User: The target is a phage head closure protein from Variovorax, possibly one domain of it: MRAGALRRRVTLQSRSTDRDAYGQQSNVWTDYMTEVPADVQSLTGRALEVAQSVYSEVSHLIVVRYSDLLSDPAKVATLRAVYVNGGTTRYFNIGAAINVDEFNREINLYASEGLNRG
The starting binder is a nanobody: QVQLVESGGGLVQPGGSLRLSCAASGFTSLGLLMGWFRQDPGKEREFVAALELVFESTAYADSVKGRFTISRDNAKNTLYLQMNNPKPEDTAVYYCARTKGSSGTYRPSDYGYWGQGTQVTVSS

Predicted structure:
Amino acid sequence: MRAGALRRRVTLQSRSTDRDAYGQQSNVWTDYMTEVPADVQSLTGRALEVAQSVYSEVSHLIVVRYSDLLSDPAKVATLRAVYVNGGTTRYFNIGAAINVDEFNREINLYASEGLNRG
Amino acid sequence: QVQLVESGGGLVQPGGSLRLSCAASGFTSLGLLMGWFRQDPGKEREFVAALELVFESTAYADSVKGRFTISRDNAKNTLYLQMNNPKPEDTAVYYCARTKGSSGTYRPSDYGYWGQGTQVTVSS
């Protein structure tokens, strides 16, 4: 995937570390990066089977351009992606972030689609 | 527990070929990249090649591009490094490695599982 093929936009969000009144971790998500160029594709067939063998809940690949804010794959894997398409909002829990092609500066986000509460 | 076992190392003449194998076994929390690294005594491990398991995208160190080929046999859960036209500079211990979770591709620190290594010696 080349950067010129990143025709969609997603917002990457981080989960707040704040605690609620009961001492439980908050379910508040705040913007980490907005308007991120992305390719969003469902995984099917063999690609899905391989990805599920190592991350069982995976359903999608989201490709984004590298930036310094995404330099730590472990941090990126704690984010979620929000994708608005045609009035529909879709939420993706990132399970793994793989920086496969540093020359092209793209990052593969292996994600599961989930509910909007995070 | 992931186990990676290399084989196929040995002595090869310049201009010849050698094929390294890495048999992988184990379970849980595996990453999506497998790779080959090499190491001279007293130096840090050097990236050689990697293969992403979902789409089988490959990456190579500049020093081996066009000469080495990484591949995988899904049925045998085995990673290969085909070493064509080796040079004396390719003499090293070669390690098979696999990432754990999220990672980059090129640094040894991206890889959480390592084999014990196999010696490749290219005669001068």
How does it sit on the target?

Expert: Everything here, shapes and outcomes alike, is computed; nothing has been measured. Residues are counted straight along each chain, not by an antibody scheme. In CDR1, the binder's L32 lies against the target's V54 and Y110, and L33 against I98. In CDR2, V54 and F55 cover an apolar patch including the target's A47 and L61, while E52 hydrogen-bonds to Y110. In CDR3, S103 and T105 pair backbone to backbone with the target's 97–99 stretch, S102 touches P73 and A97, and Y106 rests on E102.

User: Round 1 is the mutation T28E. What does T28 do beforehand, and what follows?

Expert: T28, in CDR1, has no lasting contact with the target. Predicted binding is unchanged, and the working design stays as it is. E28 finds no steady partner either, so the added negative charge probably has little nearby to act on.

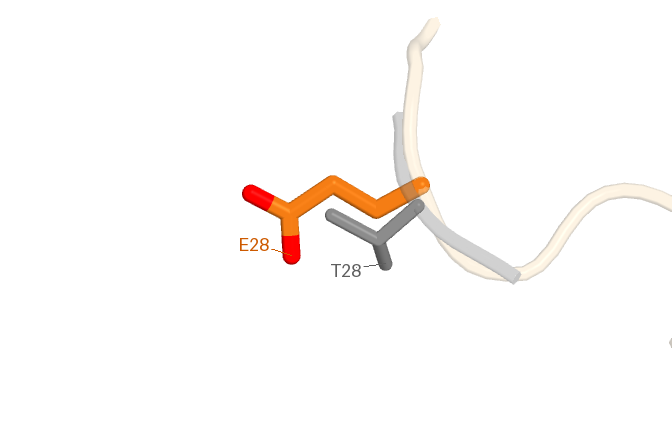
Close-up of T28E, with the old side chain in gray and the new one in orange; no target residue is close enough to be drawn in blue. Throughout, dashed lines are the polar contacts of just the one model drawn; the text follows the consensus of the predictions, so the two can differ.

User: Round 2 is S103R, in CDR3. What is at stake there?

Expert: S103 pairs through its backbone with the target's A97 and N99. The mutant is expected to be a much weaker binder, so S103 stays. The model finds no dependable placement for it; a long, charged side chain is probably hard to fit beside small and apolar target residues.

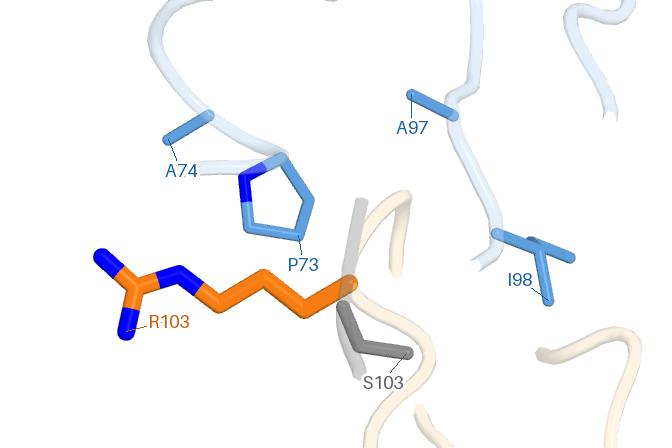
Close-up of S103R near the target's P73, A74, A97 and I98.

User: Round 3 joins three CDR3 mutations, G101S+T105S+Y106L. What do the old residues touch?

Expert: G101 only grazes the target's I98. T105 pairs with N99 through its backbone, and its side chain hydrogen-bonds to the backbone of N99 and V100. Y106 rests on E102.

The trio is predicted to improve binding and becomes the working design. L106 now covers the target's V100 as well as E102, while S105 keeps only light contact with P73 and N99. S103 takes over the contacts with P73 and A97 that S102 had. Apolar leucine against V100 may help, but the three mutations can't be separated.

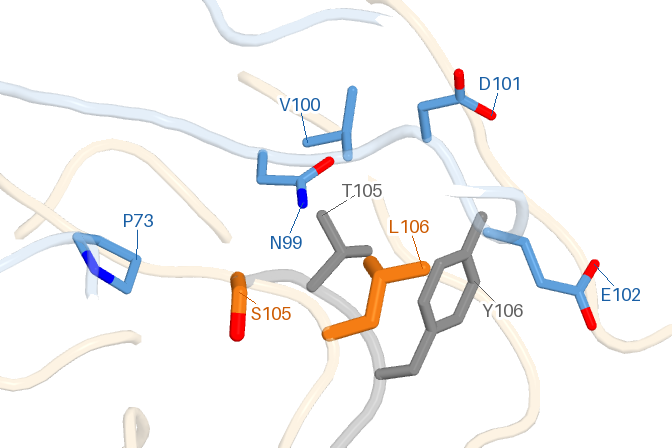
Close-up of T105S and Y106L near the target's P73, N99, V100, D101 and E102.

User: Round 4 is F55W+G104Y+L106V. Where do those residues stand now?

Expert: F55 packs against the target's L43, A47 and L61. G104 pairs backbone to backbone with A97 and N99, and L106 covers V100 and E102.

A large predicted loss follows, and the working design is kept. No reliable placement emerges, so there are no new contacts to read. Tyrosine's bulk at 104 may crowd the paired backbones, though any of the three could be responsible.

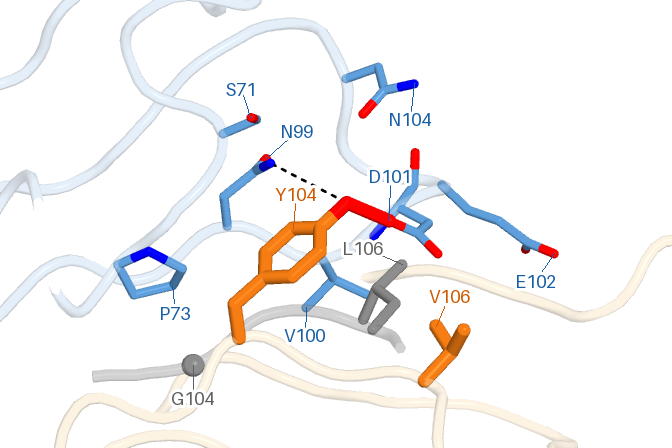
Close-up of G104Y and L106V near the target's S71, P73, N99, V100, D101, E102 and N104.

User: Round 5 is L32H+L33K+G104S. Two of those are in CDR1; what do they touch?

Expert: L32 sits on the target's V54, I98 and Y110, and L33 on I98 and V100. G104 still pairs with A97 and N99.

Predicted binding is greatly reduced, so none of the three is carried forward. The model can't place this variant reliably. Polar histidine and charged lysine probably suit that apolar surface poorly, but the serine was changed in at the same time.

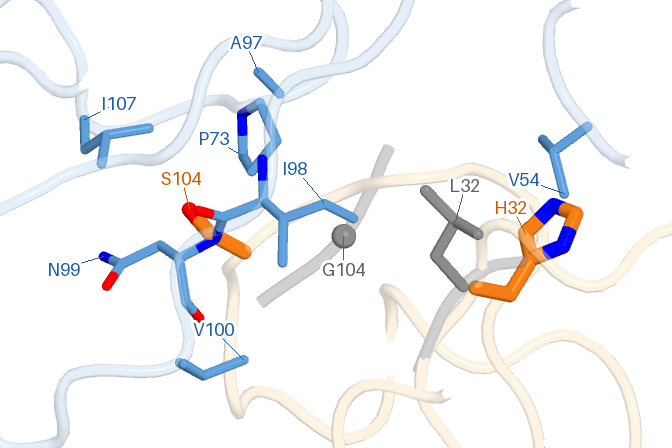
Close-up of L32H and G104S, laid onto the earlier design's pose, near the target's V54, P73, A97, I98, N99, V100 and I107.

User: Round 6 is L30Y+V54S. How much do L30 and V54 contribute?

Expert: L30, in CDR1, just brushes the target's V54. The binder's own V54, in CDR2, packs on the target's A47, A51 and Y110.

The pair is expected to be a far weaker binder, and the working design stands. Again no trustworthy pose appears. Serine offers less apolar surface than valine, a plausible cause, but tyrosine at 30 can't be cleared.

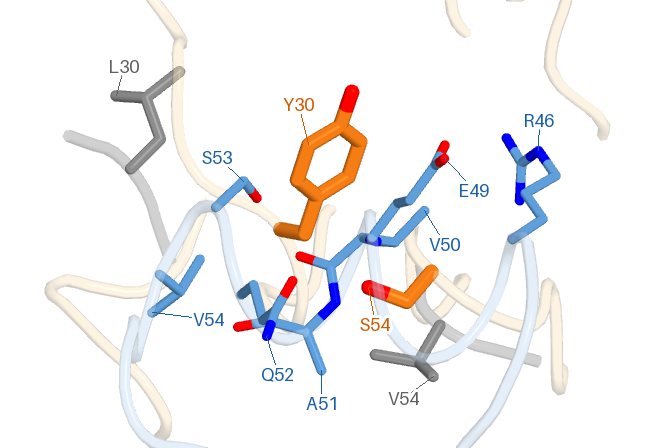
Close-up of L30Y and V54S, laid onto the earlier design's pose, near the target's R46, E49, V50, A51, Q52, S53 and V54.

User: Round 7 is L30G+S103G, so two side chains all but vanish. What do they touch first?

Expert: L30 has only that light contact with the target's V54. S103 lies against P73 and A97, and its side chain hydrogen-bonds to the backbone of A97.

There is a predicted gain, and both glycines enter the working design. G103 now touches P73, A96, A97 and I98 only lightly. Elsewhere, F27 reaches the target's V54, L32 reaches Y55, and the backbone of S101 hydrogen-bonds to Y55. Less bulk may let the loops sit closer, but the pair doesn't show which glycine matters.

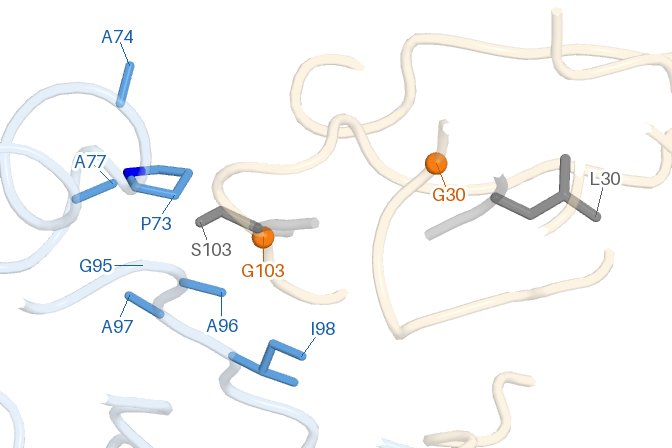
Close-up of L30G and S103G near the target's P73, A74, A77, G95, A96, A97 and I98.

User: Round 8 is V54F+G104L, both larger than what they replace. What are the old contacts?

Expert: The binder's V54 packs on the target's A47, A51 and Y110, and G104 holds its backbone pairing with A97 and N99.

This variant is predicted to impair binding severely, so valine and glycine remain. Its placement isn't dependable. Both new side chains are apolar, so size is the likelier problem, at one position or both.

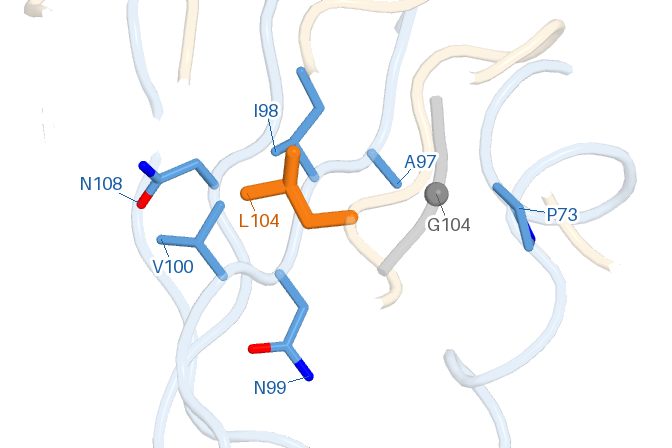
Close-up of G104L, laid onto the earlier design's pose, near the target's P73, A97, I98, N99, V100 and N108.

User: Round 9 is L32M+V54I+R107T. The first two look conservative; what about R107?

Expert: R107, in CDR3, hydrogen-bonds through its side chain to the backbone of the target's S71. L32 touches V54, Y55, I98 and Y110, and the binder's V54 still covers A47, A51 and Y110.

The predicted loss is large, and the working design doesn't change. With no reliable pose, the contacts don't explain why. Threonine is too short to replace arginine's reach, but that is only one candidate among three.

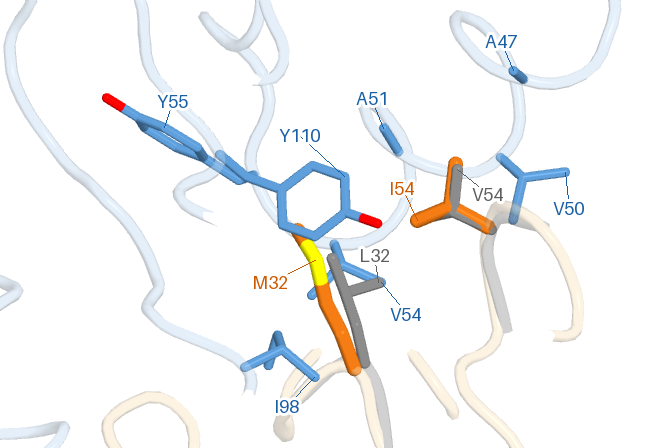
Close-up of L32M and V54I near the target's A47, V50, A51, V54, Y55, I98 and Y110.

User: Round 10 is G31S+L32F+S102A. What do these residues do?

Expert: G31 grazes the target's Y55, L32 packs on V54, Y55, I98 and Y110, and S102 pairs with A97 through its backbone.

Much weaker binding is expected, and all three mutations are dropped. The model settles on no dependable placement. Phenylalanine may be too large for leucine's place, but the combination leaves that open.

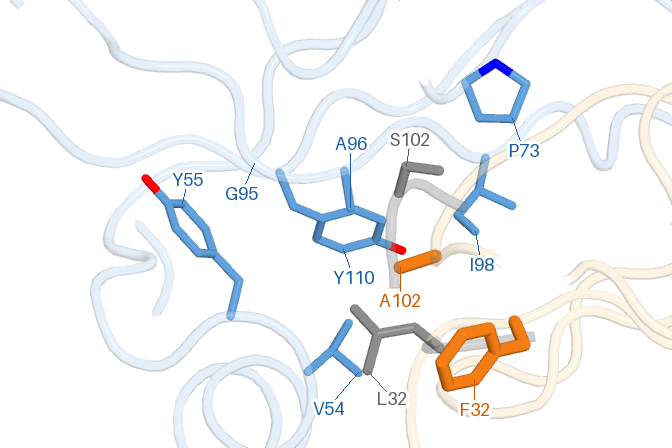
Close-up of L32F and S102A near the target's V54, Y55, P73, G95, A96, I98 and Y110.

User: Round 11 is F55N+S102G. Does each old residue still have its partners?

Expert: Yes: F55 has L43, A47 and L61, and S102 has its backbone pairing with A97.

The variant is predicted to be a weaker binder, so the working design holds. N55 only skims the target's L61, N108 and Y110. G102 keeps the pairing and adds a backbone hydrogen bond to Y55, while E52 hydrogen-bonds to N108 and packs on Y110; S105 loses N99. Swapping an aromatic ring for a small polar group over an apolar patch is the likely cost, though the mutations weren't split.

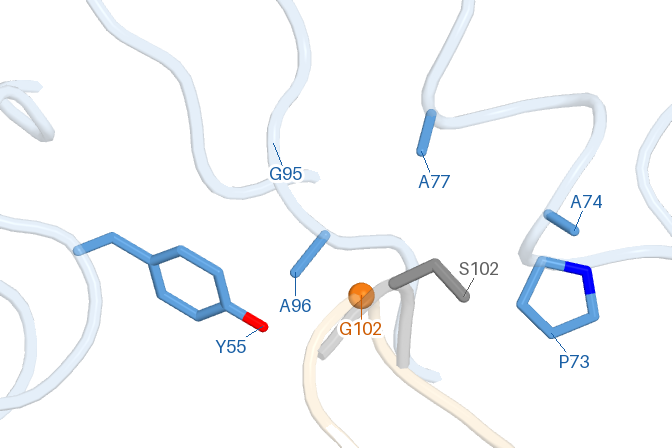
Close-up of S102G near the target's Y55, P73, A74, A77, G95 and A96.

User: Round 12 is R98Y+S101T. What are those two doing?

Expert: R98 lightly touches the target's V54, and the backbone of S101 hydrogen-bonds to Y55.

Predicted binding is reduced, and neither mutation is kept. Y98 has no steady contact, and T101 trades its hydrogen bond for light touches on G95 and A96. F27 also leaves V54, S105 leaves N99, and R107 loses the backbone of S71. Those scattered losses fit the outcome but don't single out a culprit.

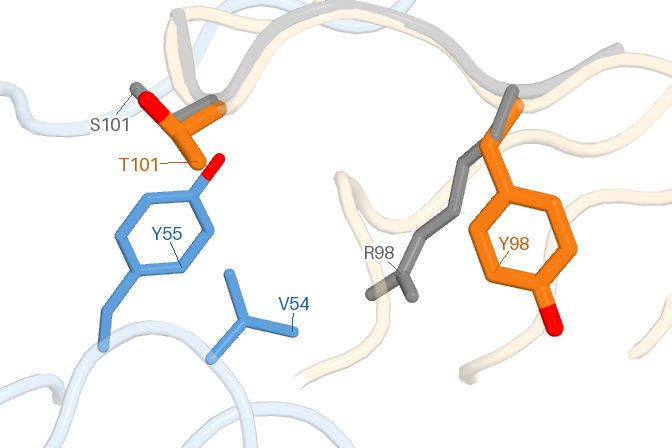
Close-up of R98Y and S101T near the target's V54 and Y55.

User: Round 13 is T28H+R107K+D110N. What contacts are there to begin with?

Expert: T28 now lightly touches the target's S53 and V54, R107 hydrogen-bonds to the backbone of S71, and D110 grazes P73.

A predicted loss results, so the working design is retained. H28 does gain a hydrogen bond to the backbone of S53, but K107 and N110 hold nothing steady. A59 gains D101, and S102 swaps its backbone pairing with A97 for side-chain contacts there. K65 loses its salt bridge with E102, and S101 its bond to Y55. The gain at 28 apparently doesn't cover these losses.

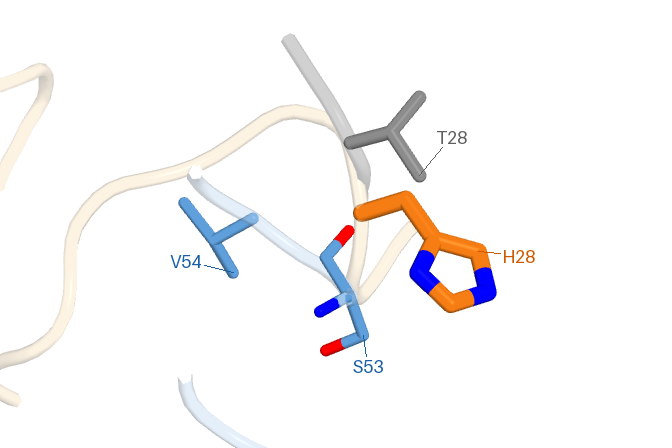
Close-up of T28H near the target's S53 and V54.

User: Round 14 is E56D alone, in CDR2. What does E56 hold?

Expert: It forms a salt bridge with the target's R46. Even so, predicted binding is about the same after the mutation, and E56 stays. D56 has the same charge but is shorter, and it makes no steady contact; F27 also leaves V54, and F55 leaves L43. The salt bridge therefore seems to add little in these predictions.

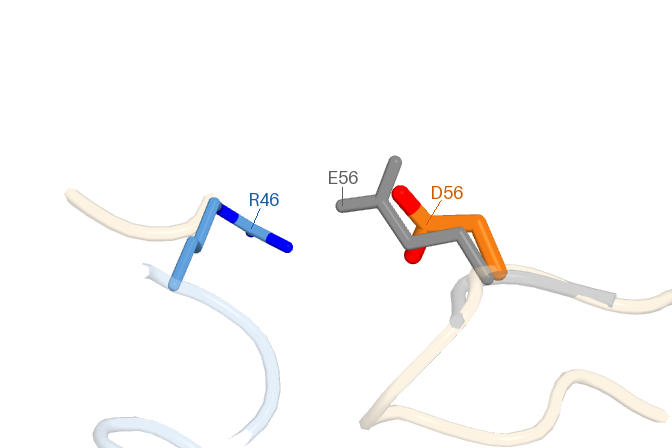
Close-up of E56D near the target's R46.

User: Round 15 is G103P alone. What does G103 touch?

Expert: Only light contacts, with the target's P73, A96, A97 and I98. Proline is expected to make a much weaker binder, and glycine is kept. P103 actually packs on P73 and A74, and R107 gains a salt bridge with D72. But F27 loses V54, S105 loses N99 and L106 loses E102. Proline's bulk and stiffness probably disturb the loop more than its own contacts repay.

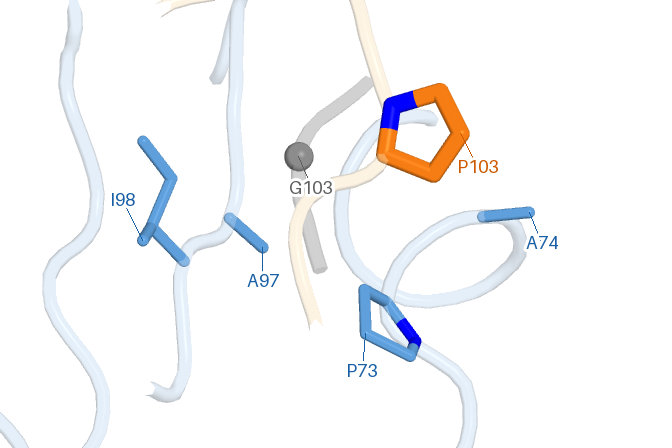
Close-up of G103P near the target's P73, A74, A97 and I98.

User: Round 16 is L32P+G103S+L106Y. Aren't two of those returns to the starting residues?

Expert: Yes, S103 and Y106 were there at the start. At present L32 packs on V54, Y55, I98 and Y110, G103 makes light contacts, and L106 covers V100 and E102.

A severe drop in binding is predicted, and the working design survives intact. No reliable pose forms. Since the starting design tolerated S103 and Y106, suspicion leans towards L32P, which removes leucine's apolar reach, but no variant tests it alone.

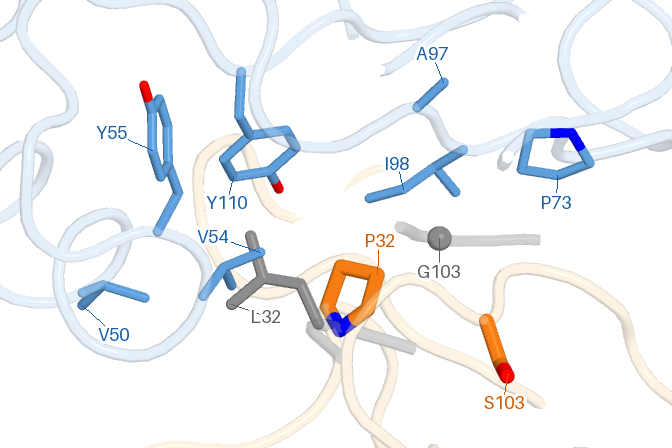
Close-up of L32P and G103S near the target's V50, V54, Y55, P73, A97, I98 and Y110.

User: Round 17 is S57N, in CDR2. Is S57 doing much?

Expert: It only brushes the target's V100. The mutation leaves predicted binding essentially level, so S57 remains. N57 touches V100 and N108, both lightly, and one more faint polar contact seems to count for little.

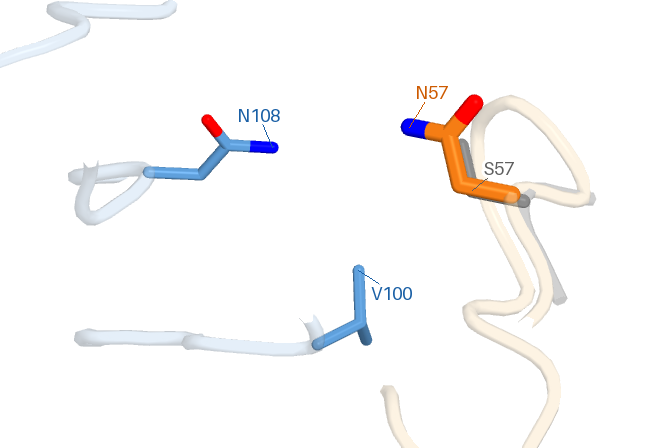
Close-up of S57N near the target's V100 and N108.

User: Round 18 is T99V, near the start of CDR3. What does T99 contact?

Expert: Nothing steady. The valine is predicted to improve binding, and it joins the working design. V99 lightly touches the target's I98. An apolar side chain suits that neighbor better than a polar one, though so faint a contact may not be the whole reason.

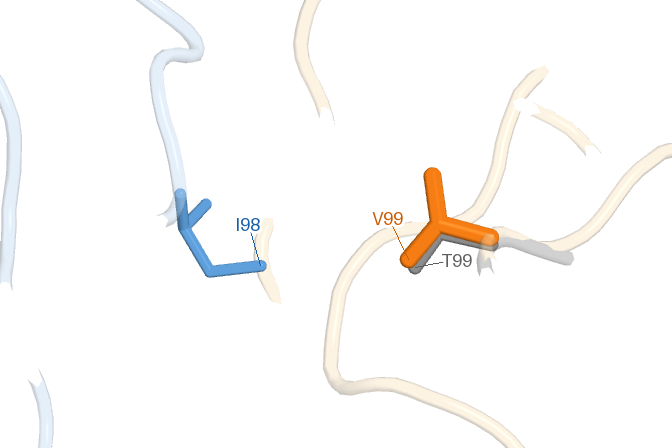
Close-up of T99V near the target's I98.

User: Where does that leave the best design?

Expert: It is the starting nanobody with L30G+T99V+G101S+S103G+T105S+Y106L, and it is expected to be a far stronger binder than the start: QVQLVESGGGLVQPGGSLRLSCAASGFTSGGLLMGWFRQDPGKEREFVAALELVFESTAYADSVKGRFTISRDNAKNTLYLQMNNPKPEDTAVYYCARVKSSGGSLRPSDYGYWGQGTQVTVSS

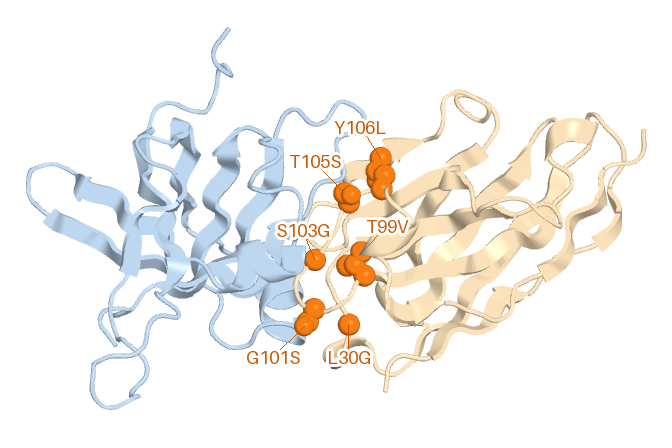
The whole final complex, target in pale blue and binder in pale orange, with the side chains that differ from the start as orange spheres.

User: So what does this target want from a binder?

Expert: The predictions favor apolar side chains of the right size over its apolar patch. That means leucine at 32 and 33, facing the target's V54, I98, V100 and Y110, valine at 54 and phenylalanine at 55. Every replacement tried at these four positions lost, even similar ones, but always alongside other mutations, so the cost of each is uncertain.

CDR3 needs small residues where it runs along the target's A97–N99 backbone. At 103, arginine and proline each fail alone, while glycine arrives in a winning pair. G104 is best left alone: tyrosine, serine and leucine all appear in losing combinations. Leucine at 106 suits V100, and valine at 99 gives a gain by itself. R107, bonded to the backbone of S71, looks worth keeping, though its replacements were never tested alone.

Positions 28, 56 and 57 are more forgiving: E28, D56 and N57 each change little. What to avoid is bulk or stiffness at 103, probably bulk at 104, and polar or charged groups over the apolar patch. A new contact is no guarantee either, since P103 gains some and still loses overall.